The site on this bacterial SpoVG family protein poses a mixed chemical problem. Its strands and loops set aromatic rings among acidic and basic side chains and exposed backbone groups. A helical minibinder, here 64 residues long, has to cover the nonpolar patches while giving the neighboring polar groups either a partner or access to water.

Target sequence: MATTKKKQQETTTPQVEARIDRLVDGDFKTKAFASATIGGAFAVHGIRVIESDKGRFISMPQDSYKKNGETKYNDTFHAITAEARNALVDAVNDAYEQKLQEQQEQKGDAPDQAMSQQM

Starting binder sequence: QSFETNTLIIDYLAEAFLKAKTREEADAYAAEARAELRKRVDDPDFDEIFDHQDARLRREFGLD

In silico complex, binder last:
């Protein structure tokens, strides 16, 4: 049976585009927050870029709320297939690397000689 | 304050699971992360937040 609806029989990962909403300053391994647009139709916010000398991890967003003085968290979004997770992670990583490059270019390549020497 | 607590817990757990090569290592590194962070964080919700993030991040790392 030849069918023009192959996509209904196969799992199709939607296109994912990402952007970095802000870079995080301070003594955190969370380095940035990102947003993603899924299939050109849905947006998700609150994705974290976490990075240390052990590697980089892209963490999914959560809501927080208080109940009787206790802080509670709800998961709000995550990929349920490896292909979807990889697409999301790749998009966020690309956006993060581009954002870092733009930050460097905005500095006009002026050197800051105090970087690692202050360790 | 709750941003700092939650972010530090996520940071430490993500690093623990990034460096773990086995599930046994992930368990050990997560326990070390809890012990280390408890020294820095004075939040009555700490263990509940940590348990939640531990379970969620294991799911995201495929360790559950």
């Amino acid at each position: 049976m030849a069918t023009t609806k192959k996509k209904q029989q196969e799992t199709t990962t939607p296109q994912v585009e990402a952007r970095i909403d802000r870079l995080v300053d301070g003594d955190f391994k969370t380095k940035a927050f990102a947003s993603a647009t899924i299939g050109g139709a849905f947006a998700v916010h609150g994705i974290r870029v976490i990075e240390s000398d052990k590697g980089r991890f892209i963490s999914m967003p959560q809501d927080s709320y208080k109940k009787n003085g206790e802080t509670k968290y709800n998961d709000t979004f995550h990929a349920i297939t490896a292909e979807a997770r990889n697409a999301l992670v790749d998009a966020v990583n690309d956006a993060y690397e581009q954002k870092l490059q733009e930050q460097q270019e905005q500095k006009g390549d002026a050197p800051d000689q105090a970087m690692s020497q202050q360790m | 304050q709750s941003f700092e607590t939650n972010t530090l817990i996520i940071d430490y757990l993500a690093e623990a699971f990034l460096k773990a090569k086995t599930r046994e290592e992930a368990d050990a590194y997560a326990a070390e992360a809890r012990a280390e962070l408890r020294k820095r964080v004075d939040d009555p919700d700490f263990d509940e937040i940590f348990d939640h993030q531990d379970a969620r991040l294991r799911r995201e790392f495929g360790l559950d």

All structures and outcomes here are computed predictions rather than measurements, and real binding may differ.

## Mutant 1: position 11

The starting design is the current lead, and the first mutation is D to Y at position 11, in binder helix 1. D11 lies against target K29 and T30, hydrogen bonding to both backbones and to the T30 side chain. The predicted effect is negative. The mutant has no reliable pose, but a bulky ring probably cannot reproduce the carboxylate's hold on this loop.

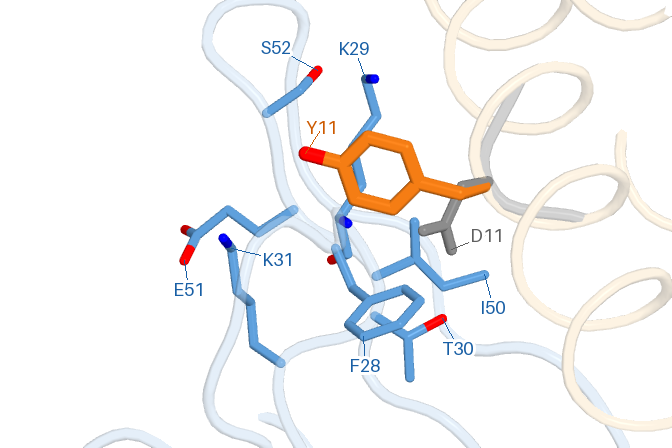
D to Y at position 11, overlaid on the earlier pose, with the old side chain gray, the new one orange and target residues, including K29 and T30, blue. Each close-up shows one of several predicted models, with close polar atoms joined by dashes; the text goes by what most predictions agree on, which may be fewer bonds.

## Mutant 2: position 11

D to N at position 11 puts an amide in place of the same loop-binding carboxylate. Predicted binding is weaker, and the binder's placement is uncertain. Since size hardly changes, the loop may need the negative charge or both acceptor oxygens.

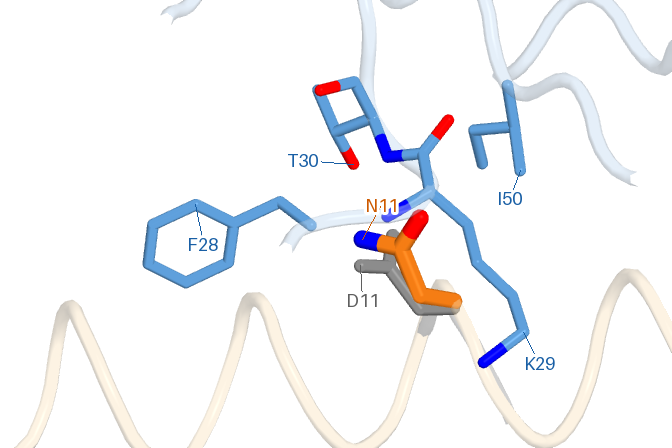
D to N at position 11, overlaid on the earlier pose near target K29 and T30.

## Mutant 3: position 7

T to D at position 7 replaces a helix 1 residue that touches target F28 and hydrogen bonds to target R48. The mutation is predicted to be deleterious, and no dependable pose emerges. Aspartate could pair with arginine in principle, but threonine's methyl group probably suits the adjacent ring better.

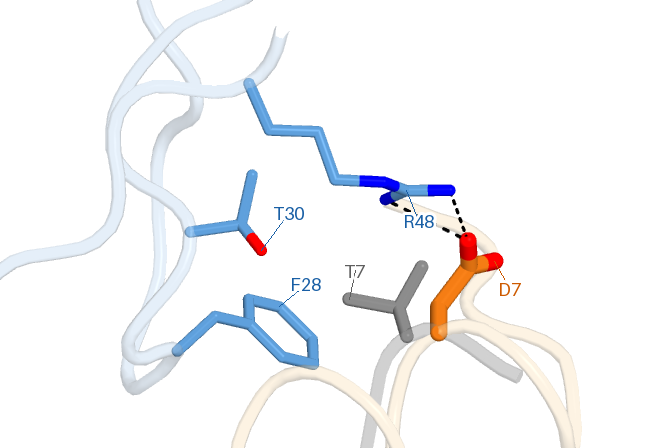
T to D at position 7, with target F28, T30 and R48.

## Mutant 4: positions 52 and 60

Helix 3 receives H to N at position 52 and E to Q at position 60. H52 hydrogen bonds to target Q62 and touches target Y73, while E60 rests on target F57 and M60. The pair is predicted to boost binding and becomes the current lead.

Both amides keep the packing and add hydrogen bonds to the target backbone, N52 at Y73 and Q60 at M60. These may outweigh the lost bond to target Q62 and contacts lost by binder D45 and R56, though this mutant cannot divide the credit.

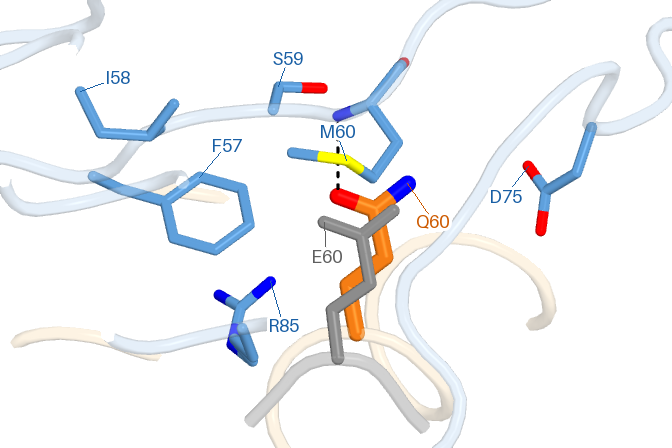
E to Q at position 60, with target F57, S59 and M60.

## Mutant 5: position 10

I to F at position 10 enlarges a helix 1 side chain that leans on target R48. Predicted binding is much weaker. There is no trustworthy pose to inspect, but the ring may be too large for the space.

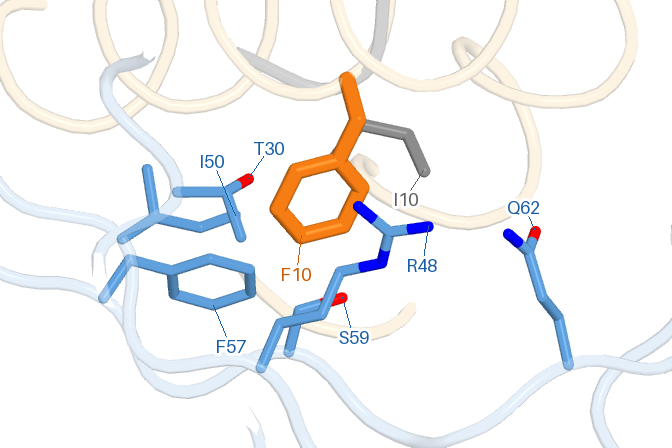
I to F at position 10, overlaid on the earlier pose near target R48, I50 and F57.

## Mutant 6: position 53

Q to H at position 53 alters a helix 3 residue that hydrogen bonds to target Q62 and touches target Y73. This is predicted to be neutral, so Q53 stays. Histidine keeps the ring contact without the hydrogen bond, suggesting that the bond contributes little.

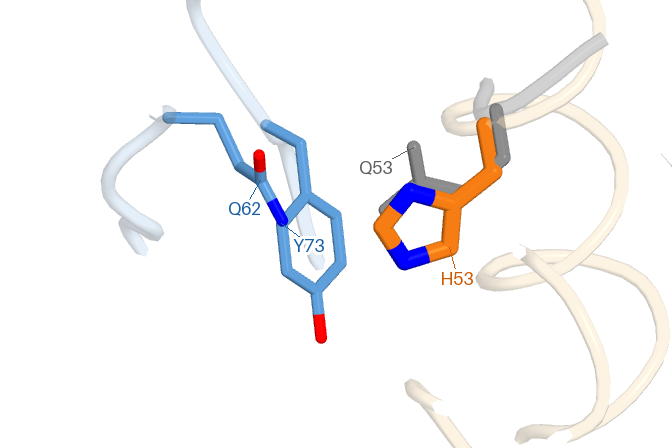
Q to H at position 53, with target Q62 and Y73.

## Mutant 7: positions 11 and 57

D to E at position 11 accompanies L to I at position 57. D11 holds the target loop at K29 and T30, and L57, in helix 3, contacts target F57. Together the mutations are predicted to diminish binding, leaving the pose unresolved. The longer acid, the shifted branch point or both could be responsible.

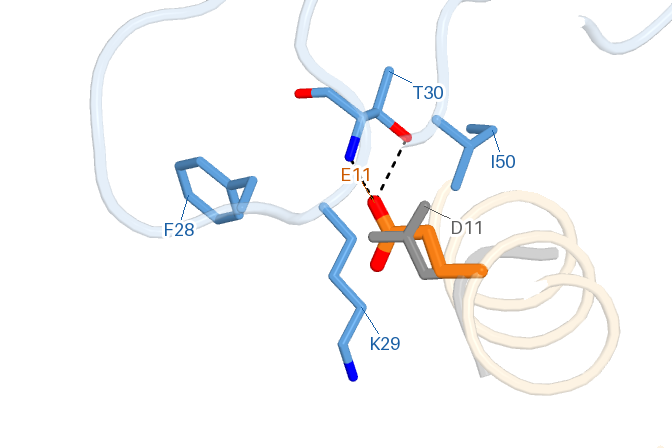
D to E at position 11, with target F28, K29 and T30.

## Mutant 8: position 45

D to K at position 45 reverses a charge in a binder loop. D45 has no persistent contact in the current lead, although it sits near target E70 in the starting design. The predicted effect is positive, and this mutant becomes the current lead.

K45 hydrogen bonds to the backbone of target G69, and binder R56 gains contact with target N74. Removing a negative charge near the acidic target E70 may matter as much as either.

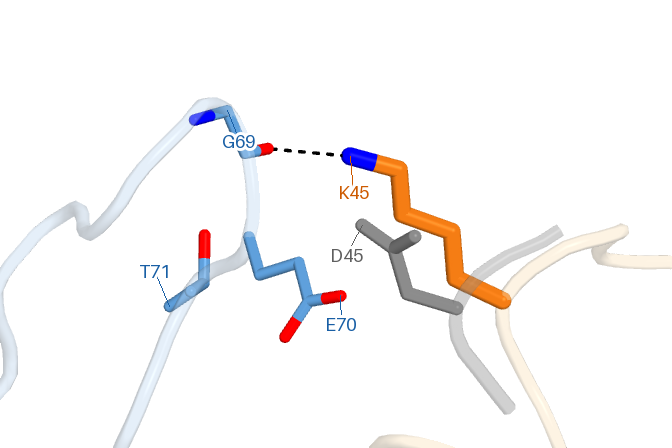
D to K at position 45, with target G69, E70 and T71.

## Mutant 9: positions 3 and 45

This mutant combines F to W at position 3 with K to R at position 45. F3, in helix 1, lies against target F33, and K45 bonds to target G69. The combination is predicted to be strongly deleterious.

W3 reaches target F28 as well as F33, but R45 finds no stable partner. Binder Q60 loses its contacts with target M60, and binder R56 its packing against target D75. The larger ring may shift the binder, but neither mutation is tested alone.

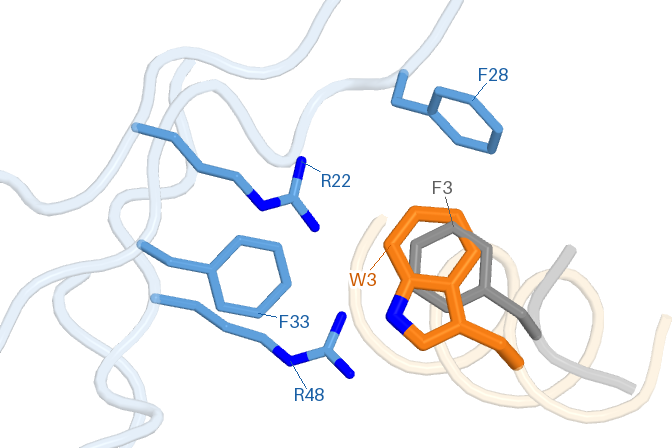
F to W at position 3, with target F28 and F33.

## Mutant 10: position 56

R to I at position 56 replaces a well-connected helix 3 residue. The arginine forms a salt bridge with target D75, hydrogen bonds to target Q62 and the M60 backbone, and lies across target Q62, Y73, N74 and D75. Predicted binding is much stronger, making this the current lead.

I56 covers those same four residues without the polar bonds, while a few neighboring contacts lapse, including binder L57 with target F57. A compact nonpolar group probably fills this patch without the cost of desolvating and immobilizing arginine.

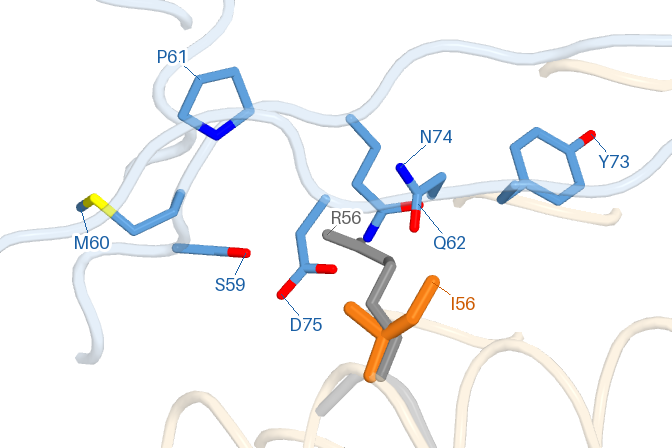
R to I at position 56, with target Q62, Y73, N74 and D75.

## Mutant 11: position 45

K to N at position 45 replaces a lysine that now only grazes target G69 and E70. Predicted binding is essentially unchanged, and K45 stays. N45 just brushes target E70, suggesting that the earlier gain owes more to removing aspartate than to adding a positive charge.

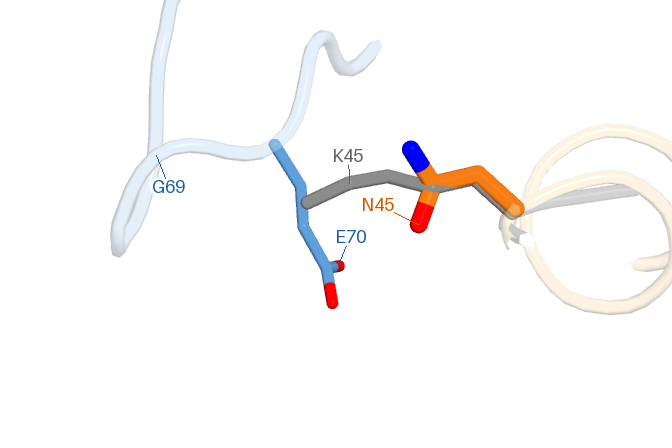
K to N at position 45, with target G69 and E70.

## Mutant 12: position 52

N to H at position 52 restores the starting residue where asparagine touches target Y73 and bonds to its backbone. The predicted effect is strongly negative. Histidine contacts target K72 instead. N52 therefore matters by itself in this background, probably because its short amide fits the strand's backbone.

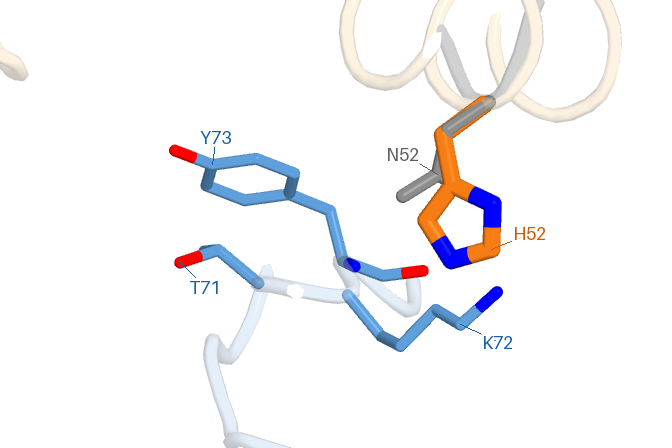
N to H at position 52, with target K72 and Y73.

## Mutant 13: position 15

E to M at position 15 removes a helix 1 charge. E15 sits near the acidic target D53, but forms a salt bridge with target K29, hydrogen bonds to target S52 and touches target K54. The mutation is predicted to diminish binding sharply.

M15 merely skims target K54 and G55, and binder K19 and Q60 lose some packing. Glutamate's polar partners apparently outweigh the nearby repulsion.

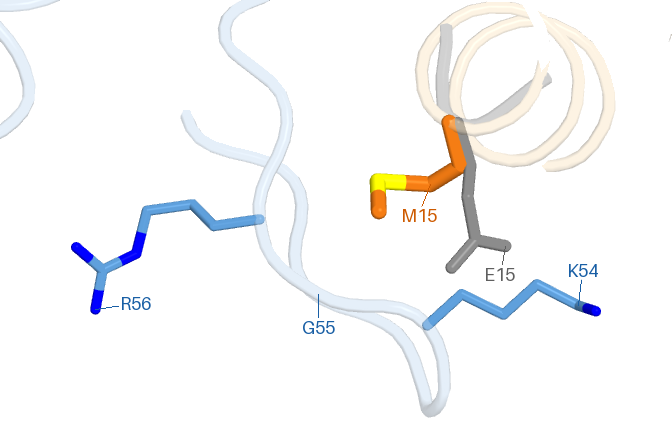
E to M at position 15, with the old binder overlaid on the new pose near target K54 and G55.

## Mutant 14: position 11

D to A at position 11 removes the carboxylate bonded to target K29 and T30. Predicted binding is far weaker, with no credible placement. A methyl group cannot accept the loop's hydrogen bonds, which likely costs the binder an anchor.

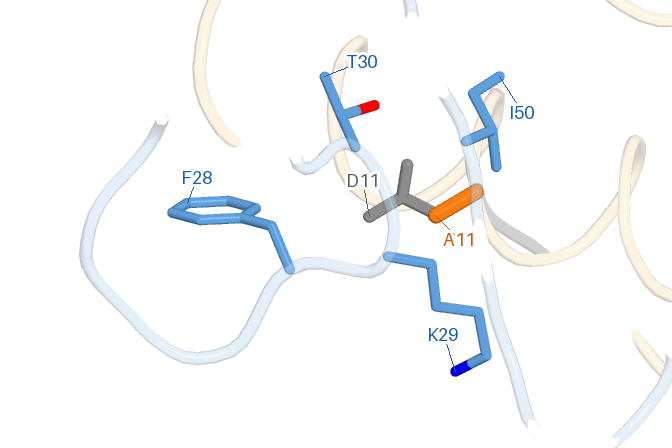
D to A at position 11, overlaid on the earlier pose near target K29 and T30.

## Mutant 15: position 60

Q to K at position 60 replaces an amide that rests on target F57 and M60 and hydrogen bonds to target S59 and the M60 backbone. This is predicted to be highly deleterious.

K60 trades those contacts for a salt bridge with target D75. Binder I10 and I56 lose packing, although binder E48 and I49 gain contacts. The new charge pair seems a poor substitute for glutamine's close fit.

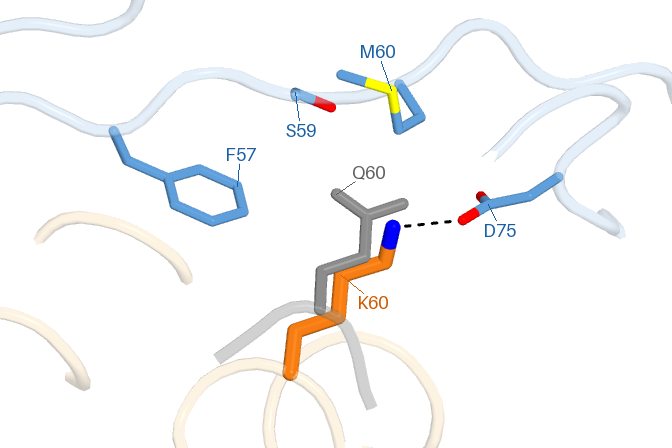
Q to K at position 60, with target F57, S59, M60 and D75.

## Mutant 16: positions 4 and 48

E to H at position 4 and E to Q at position 48 remove two binder acids. E4 touches target F28, and E48 lies near the like-charged target E70. The predicted effect is neutral, and neither mutation is kept.

H4 makes only glancing contact with target F28, while Q48 meets target E70 and bonds to the T71 backbone. The effects may cancel, or both may be small.

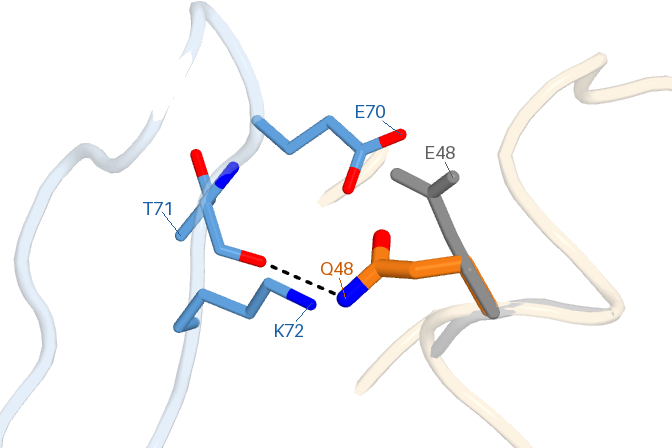
E to Q at position 48, with target E70, T71 and K72.

## Mutant 17: position 11

D to E at position 11, now alone, lengthens the acid that holds target K29 and T30. It is predicted to diminish binding greatly.

E11 keeps the bonds to target T30 but loses the one to the K29 backbone. Binder T7, L8 and I10 lose packing, while binder A14 and L57 reach target F57. The extra methylene probably displaces helix 1, so charge alone seems insufficient.

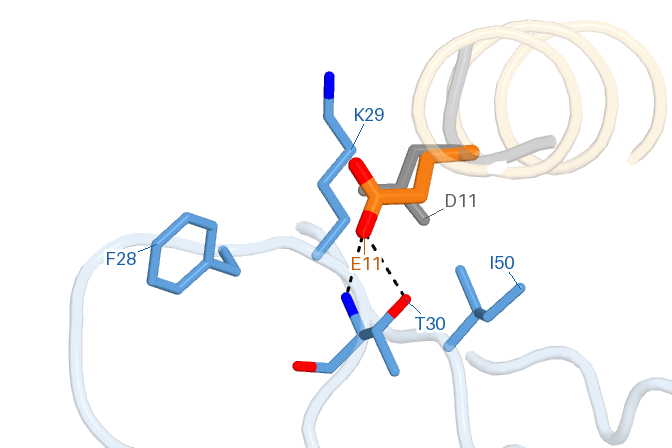
D to E at position 11, with target F28, K29, T30 and I50.

## Mutant 18: position 40

R to N at position 40 shortens a helix 2 residue that forms a salt bridge with target D27. The predicted effect is strongly negative. The pose is too uncertain to show why, but asparagine lacks both the reach and the charge for that pairing.

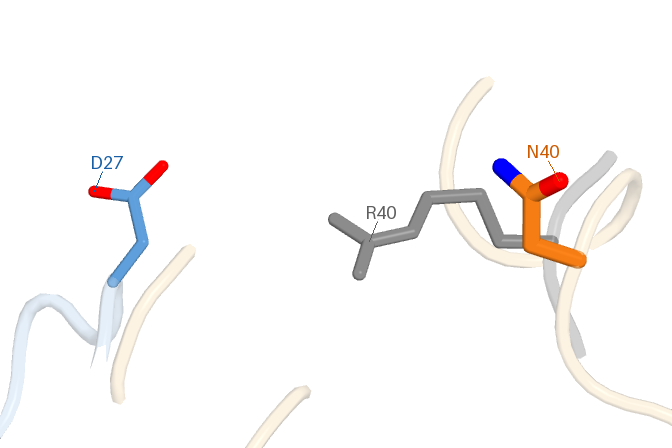
R to N at position 40, with target D27.

## The final design

Mutant 10 is the best design overall, with predicted binding much stronger than at the start and a confidently modelled interface. It carries D to K at position 45, H to N at position 52, R to I at position 56 and E to Q at position 60.

Final binder sequence: QSFETNTLIIDYLAEAFLKAKTREEADAYAAEARAELRKRVDDPKFDEIFDNQDAILRRQFGLD

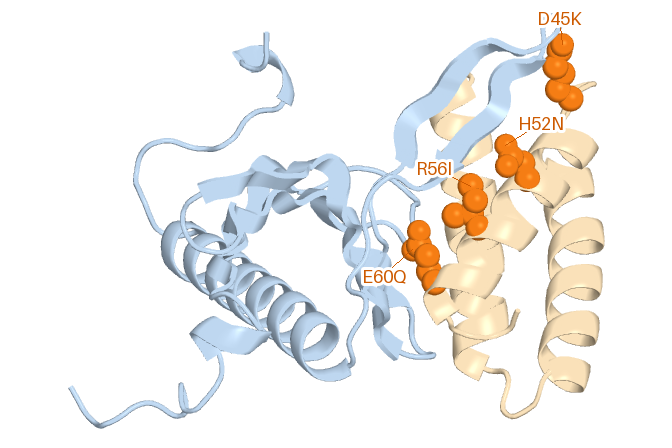
The whole final complex, with the target pale blue, the binder pale orange and side chains that differ from the start as orange spheres.

## What the target wants

On binder helix 1, the predictions favor aspartate at position 11 for the target loop at K29 and T30, over tyrosine, asparagine, alanine and even glutamate. They also favor glutamate at 15 for target K29 and S52, threonine at 7 for target F28 and R48, and isoleucine at 10. On helix 2, arginine at 40 is preferred opposite target D27.

On helix 3, they favor neutral amides that reach the target backbone, asparagine at 52 and glutamine at 60, with a compact nonpolar isoleucine at 56 between them. Positions 4, 45, 48 and 53 appear more tolerant, although 45 fares better without an acid near target E70.

The predictions argue against aromatic bulk at 10 or 11, an acid at 7, histidine at 52, and arginine at 56 or lysine at 60, even though either can form a salt bridge with target D75.